The surface that the binder covers on this target is mostly greasy: one face of a helix rich in leucine, isoleucine and valine, with a short hydrophobic loop on one side and a loop carrying prolines and positive charges on the other. The target is a tetracyclin repressor-like C-terminal domain-containing protein from bacteria, and the binder is a nanobody. Everything here, structures and outcomes alike, is computed from a model's own view of the interface; nothing is measured.

Target sequence: MNGVAFESEILERLLEKDSRYPEKAYVFLLLSLQRVIGRLPKPRHVRGTELALGCRDLALELYGPMARTVLEHWGIRETSAFGDLVFNLLEVGVLSKSEEDARADFDAVFDFAEVFERAARRRHPA
Starting nanobody: QVKLQQSGGGLVQPGGSLRLSCAASESISNIISRGWYRQAPGNQRELVATIILGAIIKYADSVKGRFTISRDNAKNTVYLQMNNLEPGDTAVYYCNLRVFDAEGDRYDYWGQGTQVTVSS

Computed backbone of the complex, before any changes:
């Protein structure tokens, strides 16, 4: 994530609105969205479940065994936190709402311990 | 059909400043990114600065701290403020708007380019 920054005016509004998540959480979320869009055979509106899985994949790619630790440092402890980030971004006008957007799409998409701890074990042979 | 109107550029001495503007002919809601690329003769076009999904700003390492990208959504315009210009910044600068089209395919709109020349 080196070399990227959040626009300062929008970031101020986000942090005043919700103090749970730092700048890096929003940068990570939007980079995940860009990556998901870029991997589609034909771009379309990305559903909440798809974005949550994209966040999983990007976190593993960027941070490997430390993925859970990094996300939790940013206050992201479960997949519903991705929904919080998305809906905060919708409210300040960064993202455009689709009629298909539902906060509940981010609930329990995957279990952090199962995904990130299992991935950590696979990366440490003998 | 979106058209990108570039303005700004020209000849400037090292250490000088220029501001580039790029106005889109209409408001667009399906933007992936918008920003600036540059190309010097014999080189590949390279990213200078971009705003991703309306919020994330990325700069090339060579321009960090000297260039600032910004936008005015009411005017459908993106700006590049270039400070402390160096001879290595000499290039044709292109604005870019990357979107999903009506068919869901990725599409790039490019401005016509403007020359920036930094010479003593």
């Amino acid at each position: 994530m080196n070399g990227v920054a959040f626009e300062s005016e929008i970031l101020e509004r986000l942090l005043e609105k919700d103090s749970r998540y730092p700048e890096k959480a929003y940068v990570f979320l939007l980079l995940s969205l860009q990556r998901v869009i870029g991997r589609l055979p034909k771009p379309r509106h990305v559903r909440g479940t798809e974005l949550a899985l994209g966040c999983r994949d990007l976190a593993l790619e960027l941070y490997g065994p430390m993925a859970r630790t990094v996300l939790e440092h940013w206050g992201i402890r479960e997949t519903s936190a991705f929904g919080d980030l998305v809906f905060n971004l919708l409210e300040v006008g960064v993202l455009s709402k689709s009629e298909e957007d539902a906060r509940a799409d981010f609930d329990a998409v995957f279990d952090f311990a199962e995904v990130f701890e299992r991935a950590a074990r696979r990366r440490h042979p003998a | 059909q979106v058209k990108l109107q570039q303005s700004g550029g020209g000849l400037v001495q090292p250490g000088g400043s220029l501001r580039l503007s790029c106005a889109a002919s209409e408001s667009i809601s399906n933007i992936i990114s918008r920003g600036w690329y540059r190309q010097a003769p014999g080189n590949q076009r390279e990213l200078v600065a971009t705003i991703i999904l309306g919020a994330i700003i990325k700069y090339a390492d060579s321009v960090k701290g000297r260039f600032t990208i910004s936008r005015d959504n009411a005017k459908n315009t993106v700006y590049l403020q270039m400070n402390n210009l160096e001879p290595g910044d000499t290039a044709v600068y292109y604005c870019n708007l990357r979107v999903f089209d009506a068919e869901g395919d990725r599409y790039d709109y490019w401005g016509q380019g403007t020359q920036v020349t930094v010479s003593s």

Binder residues are numbered sequentially along the chain, not by an antibody scheme. On the target, the helical part of the site runs from V27 to G38, with I10 nearby. The flanking loops are G3 to E7 and L40 to R44, and V94 sits at the edge. The starting nanobody has no reliable modelled pose, so its own contacts are unknown. It is the first parent sequence.

## Mutant 1: I52V, R106K

I52->V trims a hydrophobic side chain in CDR2, and R106->K swaps one positive charge for another in CDR3. What either old residue touches is unknown.

The modelled interaction between the target and the I52V, R106K variant suffers, and the parent sequence stays. There is still no dependable pose, so contacts cannot explain the result. Lysine does keep arginine's charge but has fewer ways to hydrogen-bond.

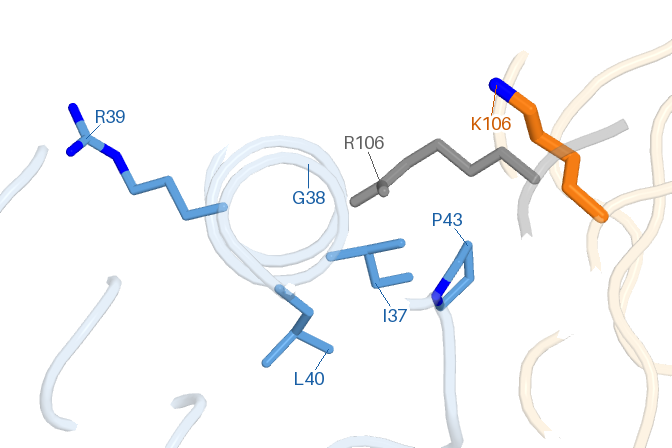
R106->K in close-up, with the old side chain gray, the new one orange, and target residues including I37, L40 and P43 blue. Dashes in these pictures mark polar contacts in a single prediction; the description keeps to bonds found in a majority of the models.

## Mutant 2: L53Q, I56M

Both mutations are in CDR2. L53->Q replaces a greasy side chain with a polar one, while I56->M stays hydrophobic but becomes longer and more flexible. The parent's contacts here remain unknown.

In this model, L53Q with I56M appears to leave the binder worse at binding the target, so the parent is kept. No reliable pose emerges. A polar glutamine may simply be a poor match for so greasy a surface.

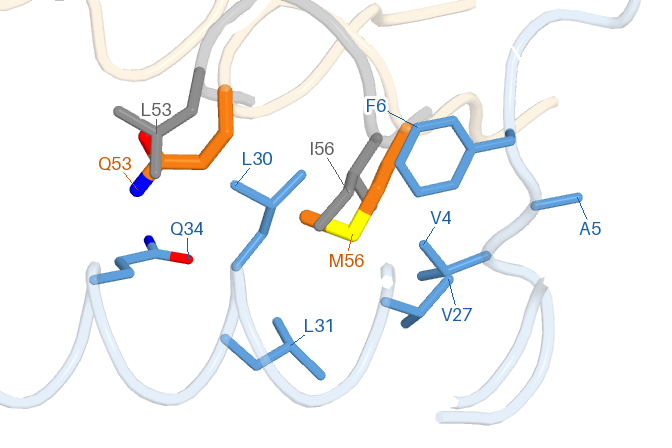
I56->M and L53->Q near target residues V4, F6, L30, L31 and Q34.

## Mutant 3: I57F, K58W

At the end of CDR2, I57->F and K58->W bring in two large aromatic rings, the second at the cost of a positive charge. Neither old residue has a known partner.

Honestly, the I57F, K58W mutant looks like a step backward in the prediction, and the parent sequence is unchanged. Two bulky rings side by side may be hard to fit, but without a trustworthy pose that is only a guess.

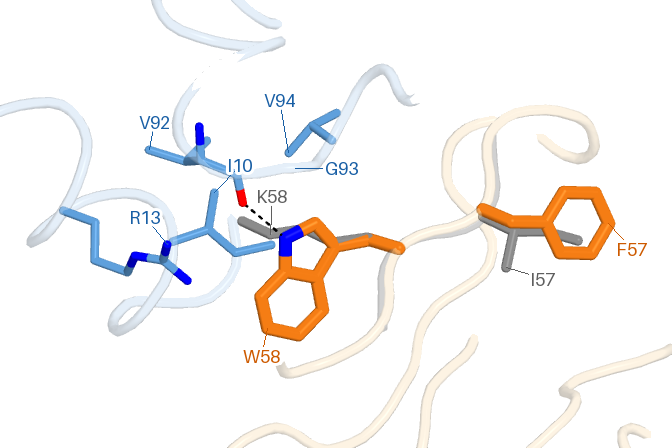
I57->F and K58->W, with the old binder laid onto the new pose, near target residues I10, R13 and V94.

## Mutant 4: A55D, I57T, E103F, D105N

Two mutations fall in CDR2: A55->D adds a negative charge and I57->T adds polarity. Two fall in CDR3, where E103->F and D105->N each remove a negative charge. The old contacts are still undefined.

If this quadruple mutant is tested, it should come out behind the parent sequence, which is therefore retained. The pose stays unreliable. The loss of acidic residues could matter near the target's positive loop, but four changes at once leave the cause open.

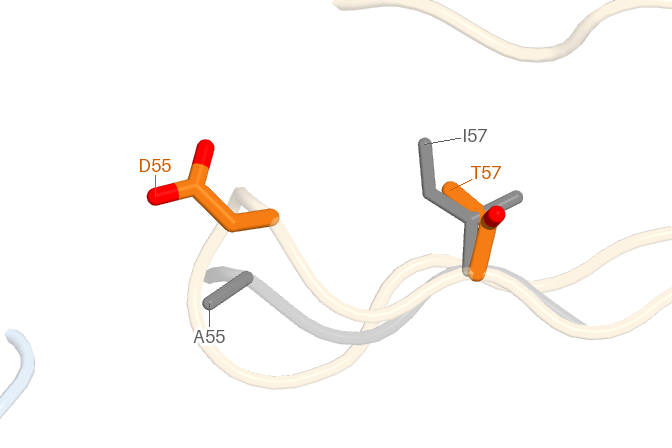
A55->D and I57->T, with the old binder laid onto the new pose and no target residue close enough to be drawn.

## Mutant 5: L53W, K58H

L53->W enlarges a hydrophobic CDR2 side chain into a double ring. K58->H shortens a basic one and makes it largely neutral. Nothing is known of what L53 or K58 touches in the parent.

The L53W, K58H variant is set against the parent sequence, and its predicted binding to the target is found to be inferior. The parent carries on. Tryptophan keeps the greasy character, so its size may be the difficulty, though no dependable contacts back this up.

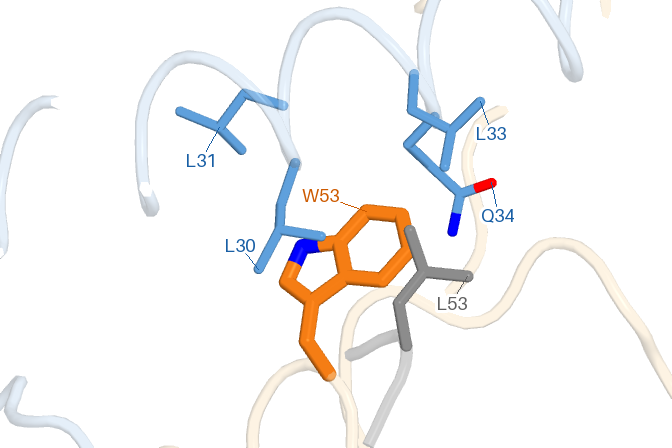
L53->W near target residues L30, L31, L33 and Q34.

## Mutant 6: F100Y, R106G

Both mutations are in CDR3. F100->Y adds a hydroxyl to an aromatic ring, and R106->G removes a long, charged side chain altogether. The parent's contacts at both positions are unresolved.

The sequence containing F100Y and R106G is predicted to bind the target more loosely, and it is not carried forward. Glycine has no side chain to offer the target, which may be the larger loss, but the pose is too uncertain to show it.

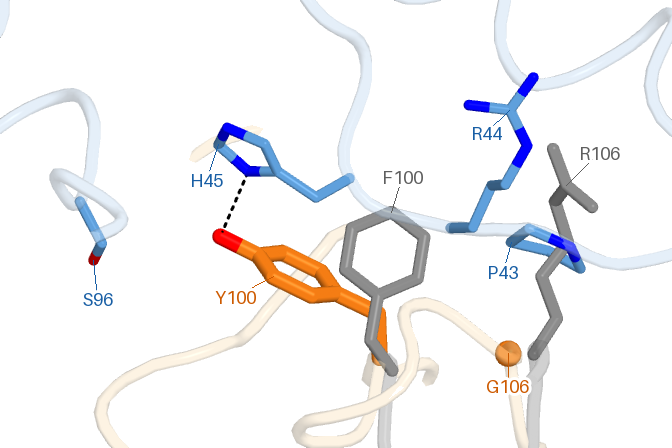
F100->Y and R106->G, with the old binder laid onto the new pose, near target residues P43, R44, H45 and S96.

## Mutant 7: I52L, G104Y

I52->L reshapes a CDR2 side chain without changing its greasiness. G104->Y puts a large aromatic residue where CDR3 has its smallest one. Again, no old contacts can be named.

The predicted interaction between the target and the I52L, G104Y variant suffers, so the parent sequence holds its place. Tyrosine's bulk, or the loss of glycine's flexibility, may disturb the loop; the contacts do not settle it.

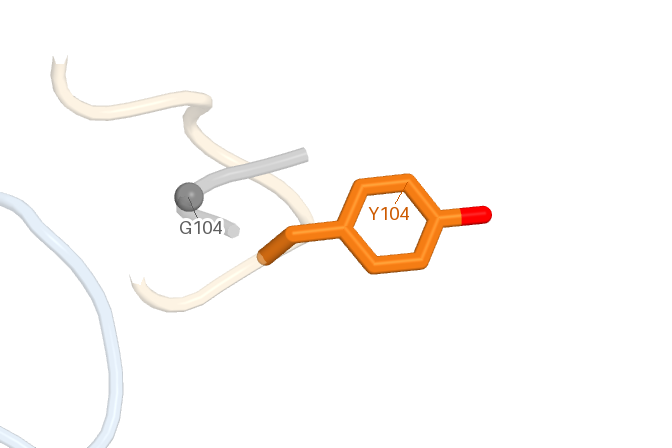
G104->Y, with the old binder laid onto the new pose and no target residue close enough to be drawn.

## Mutant 8: I56L, D105E

I56->L moves a branch point along a CDR2 side chain, and D105->E lengthens an acidic CDR3 side chain by one carbon. Both are conservative, and neither old residue has a reliable contact.

In this model, I56L with D105E appears to leave the binder far better at binding the target, and it becomes the new parent sequence. A confident pose now appears. L56 nestles among V4, F6, V27, L30 and L31, while E105 lies against K42 and forms a salt bridge with it. Greasy against greasy and negative against positive both make sense here, but the pair is not separated.

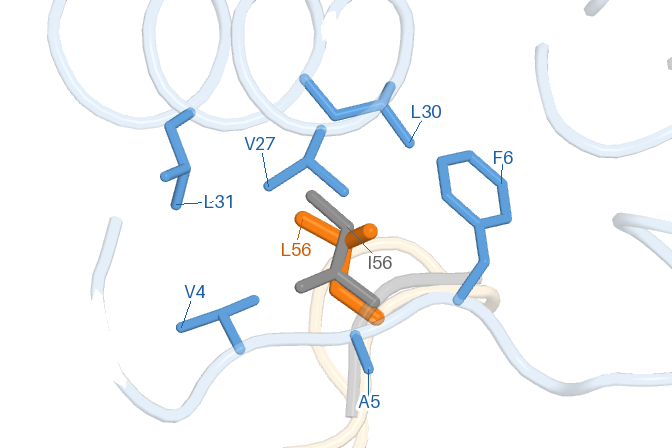
I56->L near target residues V4, F6, V27, L30 and L31.

## Mutant 9: L56H, I57Q

L56->H replaces the leucine that sits among V4, F6, V27, L30 and L31. I57->Q changes its neighbour, whose backbone hydrogen-bonds to the backbone of A5 and whose side chain rests on E7.

Honestly, the L56H, I57Q mutant looks like a large step backward in the prediction, and the parent stays. The confident pose disappears. A likely reason is that histidine is too polar for the greasy pocket that leucine fills.

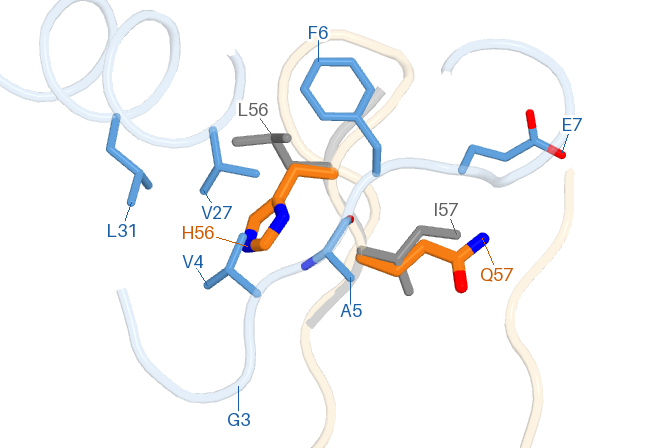
L56->H and I57->Q, with the variant laid onto the earlier design's pose, near target residues V4, A5, F6, E7 and L31.

## Mutant 10: K58R, G104R

K58->R exchanges one basic CDR2 residue for another; K58 lies against V4. G104->R turns a CDR3 glycine, which grazes K42 and P43, into a long, positive residue.

If K58R with G104R is tested, it should come out far behind the parent sequence, which remains in place. R58 makes only light contact with G3, V4 and L31, and R104 finds no lasting partner. F100 gains I37, but E105 loses K42 and R106 loses its hydrogen bond to the I37 backbone. Added positive charge near K42 may be repelled.

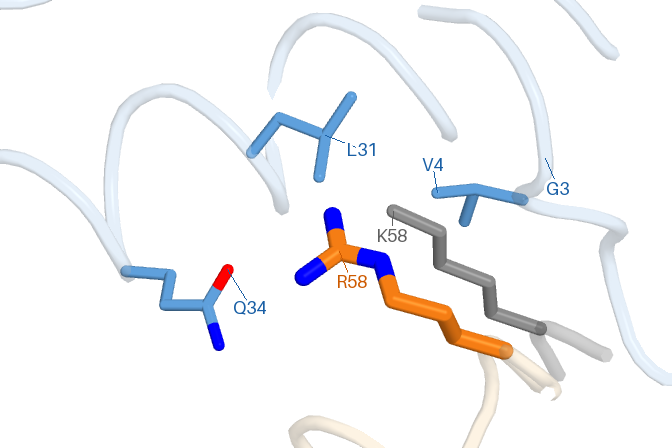
K58->R near target residues G3, V4, L31 and Q34.

## Mutant 11: I28V, I32L, I57L, K58E

In CDR1, I28->V alters a residue with no steady contact, and I32->L one that brushes I37. In CDR2, I57->L changes the residue bonded through its backbone to A5 and resting on E7, and K58->E reverses the charge of the residue against V4.

The quadruple variant is set against the parent sequence, and its predicted binding to the target is found to be superior. It becomes the parent. L32 now packs firmly on I37, L57 keeps both of its contacts, and E58 touches G3 and V4 only lightly. V28 still has no steady partner, E105 no longer packs on K42, and R106 leaves G38. The fuller greasy contact at L32 may help, but credit cannot be divided among the four.

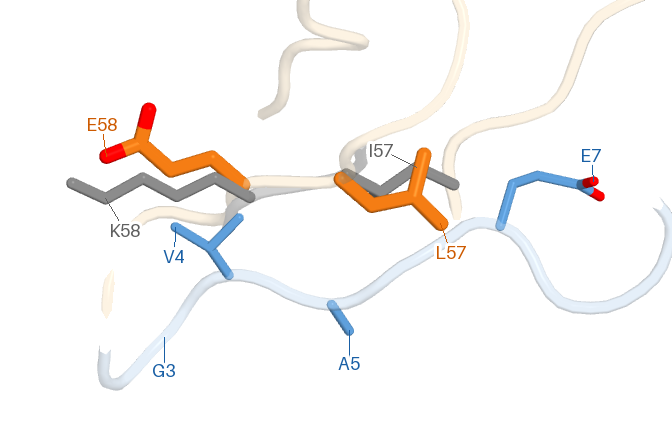
I57->L and K58->E near target residues G3, V4, A5 and E7.

## Mutant 12: V99A, A102S

Both mutations are in CDR3, and neither old residue has a steady contact with the target. V99->A shrinks a side chain, and A102->S adds a small hydroxyl.

The sequence containing V99A and A102S is predicted to bind the target more tightly, and it becomes the parent sequence. A99 and S102 still make no steady contact, so the interface does not explain the gain. An effect on the loop itself is possible.

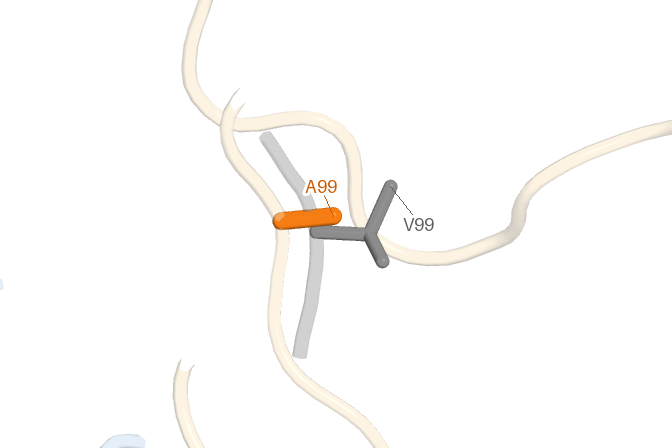
V99->A, with no target residue close enough to be drawn.

## Mutant 13: L53I, R106D

L53->I reshapes a CDR2 side chain that packs on L30, L33 and Q34. R106->D replaces a CDR3 arginine whose side chain hydrogen-bonds to the backbones of I37 and L40 and also rests on P43.

The modelled interaction between the target and the L53I, R106D variant suffers, and the parent is kept. I53 loses L30, D106 keeps only P43, and I52 lets go of Q34. The short, acidic aspartate probably cannot replace arginine's hydrogen bonds.

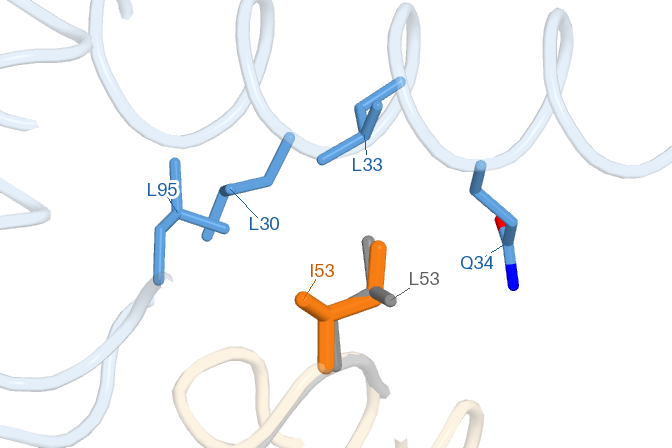
L53->I near target residues L30, L33, Q34 and L95.

## Mutant 14: L32Y, G104K

L32->Y puts a polar-tipped ring in place of the CDR1 leucine on I37. G104->K adds a long, positive side chain where glycine only skims K42 and P43.

In this model, L32Y with G104K appears to leave the binder far worse at binding the target, and the parent sequence stands. Y32 holds I37 and adds Q34, and F100 gains I37. However, K104 has no steady contact, and R106 loses both backbone hydrogen bonds. Repulsion between K104 and K42 is a plausible cause.

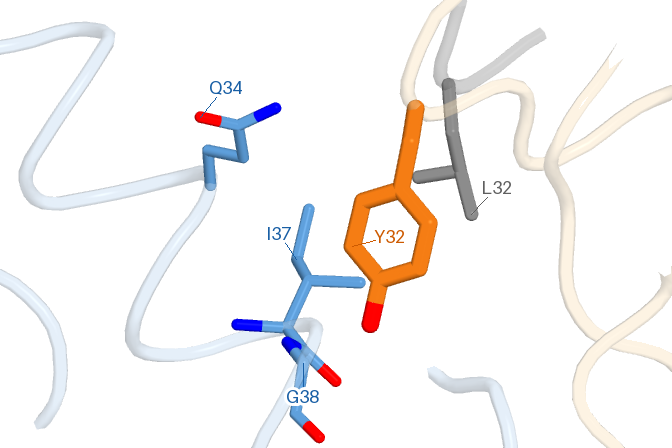
L32->Y near target residues Q34, I37 and G38.

## Mutant 15: G54V, A55V, G104L, R106Q

G54->V and A55->V enlarge two small CDR2 residues. G54 brushes I10; A55 packs on F6 and V94, and its backbone hydrogen-bonds to that of E7. In CDR3, G104->L enlarges the glycine near K42 and P43, and R106->Q shortens the arginine that bonds to the I37 and L40 backbones and rests on P43.

Honestly, this quadruple mutant looks like a large step backward in the prediction, so the parent does not change. The confident pose is gone. Added bulk where small residues lie close to the target may be to blame, though the four mutations are not separated.

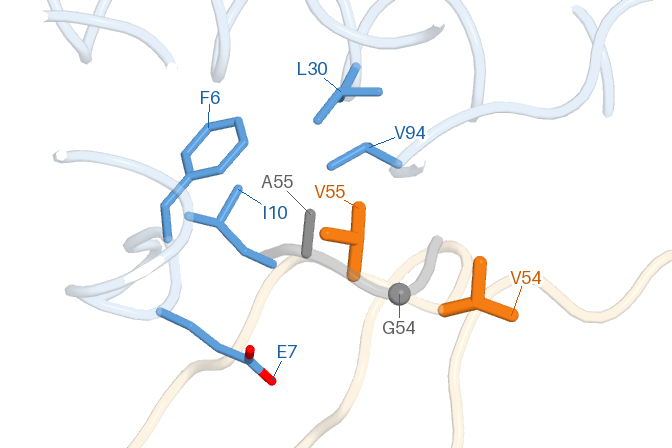
G54->V and A55->V near target residues F6, E7, I10, L30 and V94.

## Mutant 16: L32I, L57V, E58M, F100I

L32->I alters the residue on I37. L57->V trims the one resting on E7 and bonded through its backbone to A5. E58->M removes a charge beside V4, and F100->I removes the CDR3 ring that packs on P43 and R44.

If this quadruple mutant is tested, it should come out far behind the parent sequence, which is retained. I32 shifts from I37 to Q34, V57 keeps its backbone bond but loses E7, and M58 packs on G3 and V4. I100 reaches I37 and P43 but not R44. Elsewhere, I52 loses Q34, L53 loses L33, and R106 loses its bond to I37. Losing the aromatic ring beside R44 may contribute.

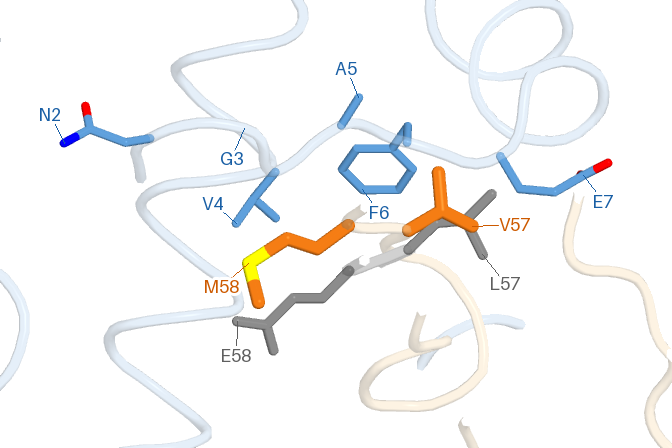
L57->V and E58->M near target residues G3, V4, A5, F6 and E7.

## Mutant 17: L57I, F100R, E103Q, R106V

L57->I reshapes the residue held by A5 and E7. F100->R replaces the ring on P43 and R44 with a positive charge, E103->Q neutralises a residue that grazes K42, and R106->V removes the arginine bonded to the I37 and L40 backbones and resting on P43.

The quadruple variant is set against the parent sequence, and its predicted binding to the target is found to be far inferior. The parent is kept. I57 retains both contacts, but R100 only skims I37, L40, K42 and P43, Q103 grazes P43, and V106 touches nothing steadily. Valine's side chain cannot hydrogen-bond, which probably hurts.

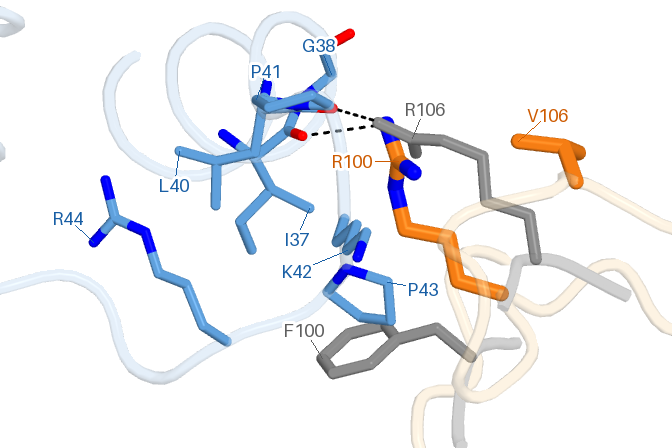
F100->R and R106->V near target residues I37, L40, K42, P43 and R44.

## The best design

The overall best is the sequence made in mutant 12, carrying the mutations of mutants 8, 11 and 12. It is predicted to bind far better than the starting nanobody, with a confident modelled interface.

Best design: QVKLQQSGGGLVQPGGSLRLSCAASESVSNILSRGWYRQAPGNQRELVATIILGALLEYADSVKGRFTISRDNAKNTVYLQMNNLEPGDTAVYYCNLRAFDSEGERYDYWGQGTQVTVSS

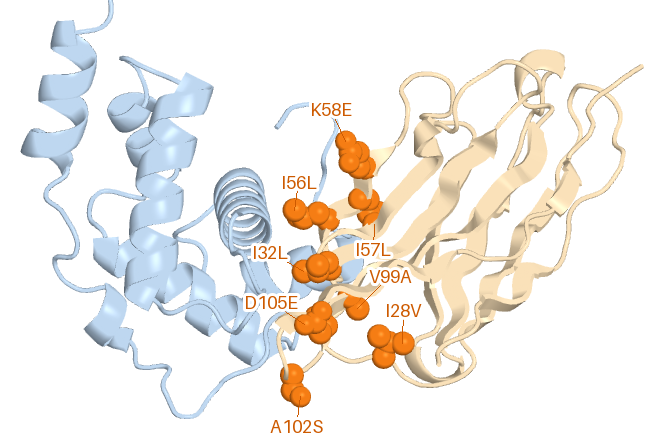
The whole final complex, with the target pale blue, the binder pale orange, and the side chains that differ from the start shown as orange spheres.

## What this target wants from a binder

The predictions favor a greasy CDR2 set against the target's helix and first loop. Position 56 is the centre of it and wants leucine; variants with methionine or histidine there fare worse. Leucine also looks best at 53, where glutamine, tryptophan and isoleucine all appear in losing variants. Position 57 holds A5 through its backbone, and leucine or isoleucine there can also reach E7. Position 55 is best kept small and uncharged.

In CDR1, leucine at 32 suits I37. In CDR3, phenylalanine at 100 serves P43 and R44, and arginine at 106 ties down the backbones of I37 and L40. Lysine, glycine, aspartate, glutamine and valine at 106 all occur in losing variants. Glycine at 104 is worth leaving alone, above all from positive charge near K42.

Some doubt remains throughout, because every variant combines at least two mutations. Glutamate at 58 and 105 comes with gains but is not proven to cause them, and the benefit of alanine at 99 with serine at 102 has no explanation in the contacts. These are preferences of a model, and whether the nanobody really binds is unknown.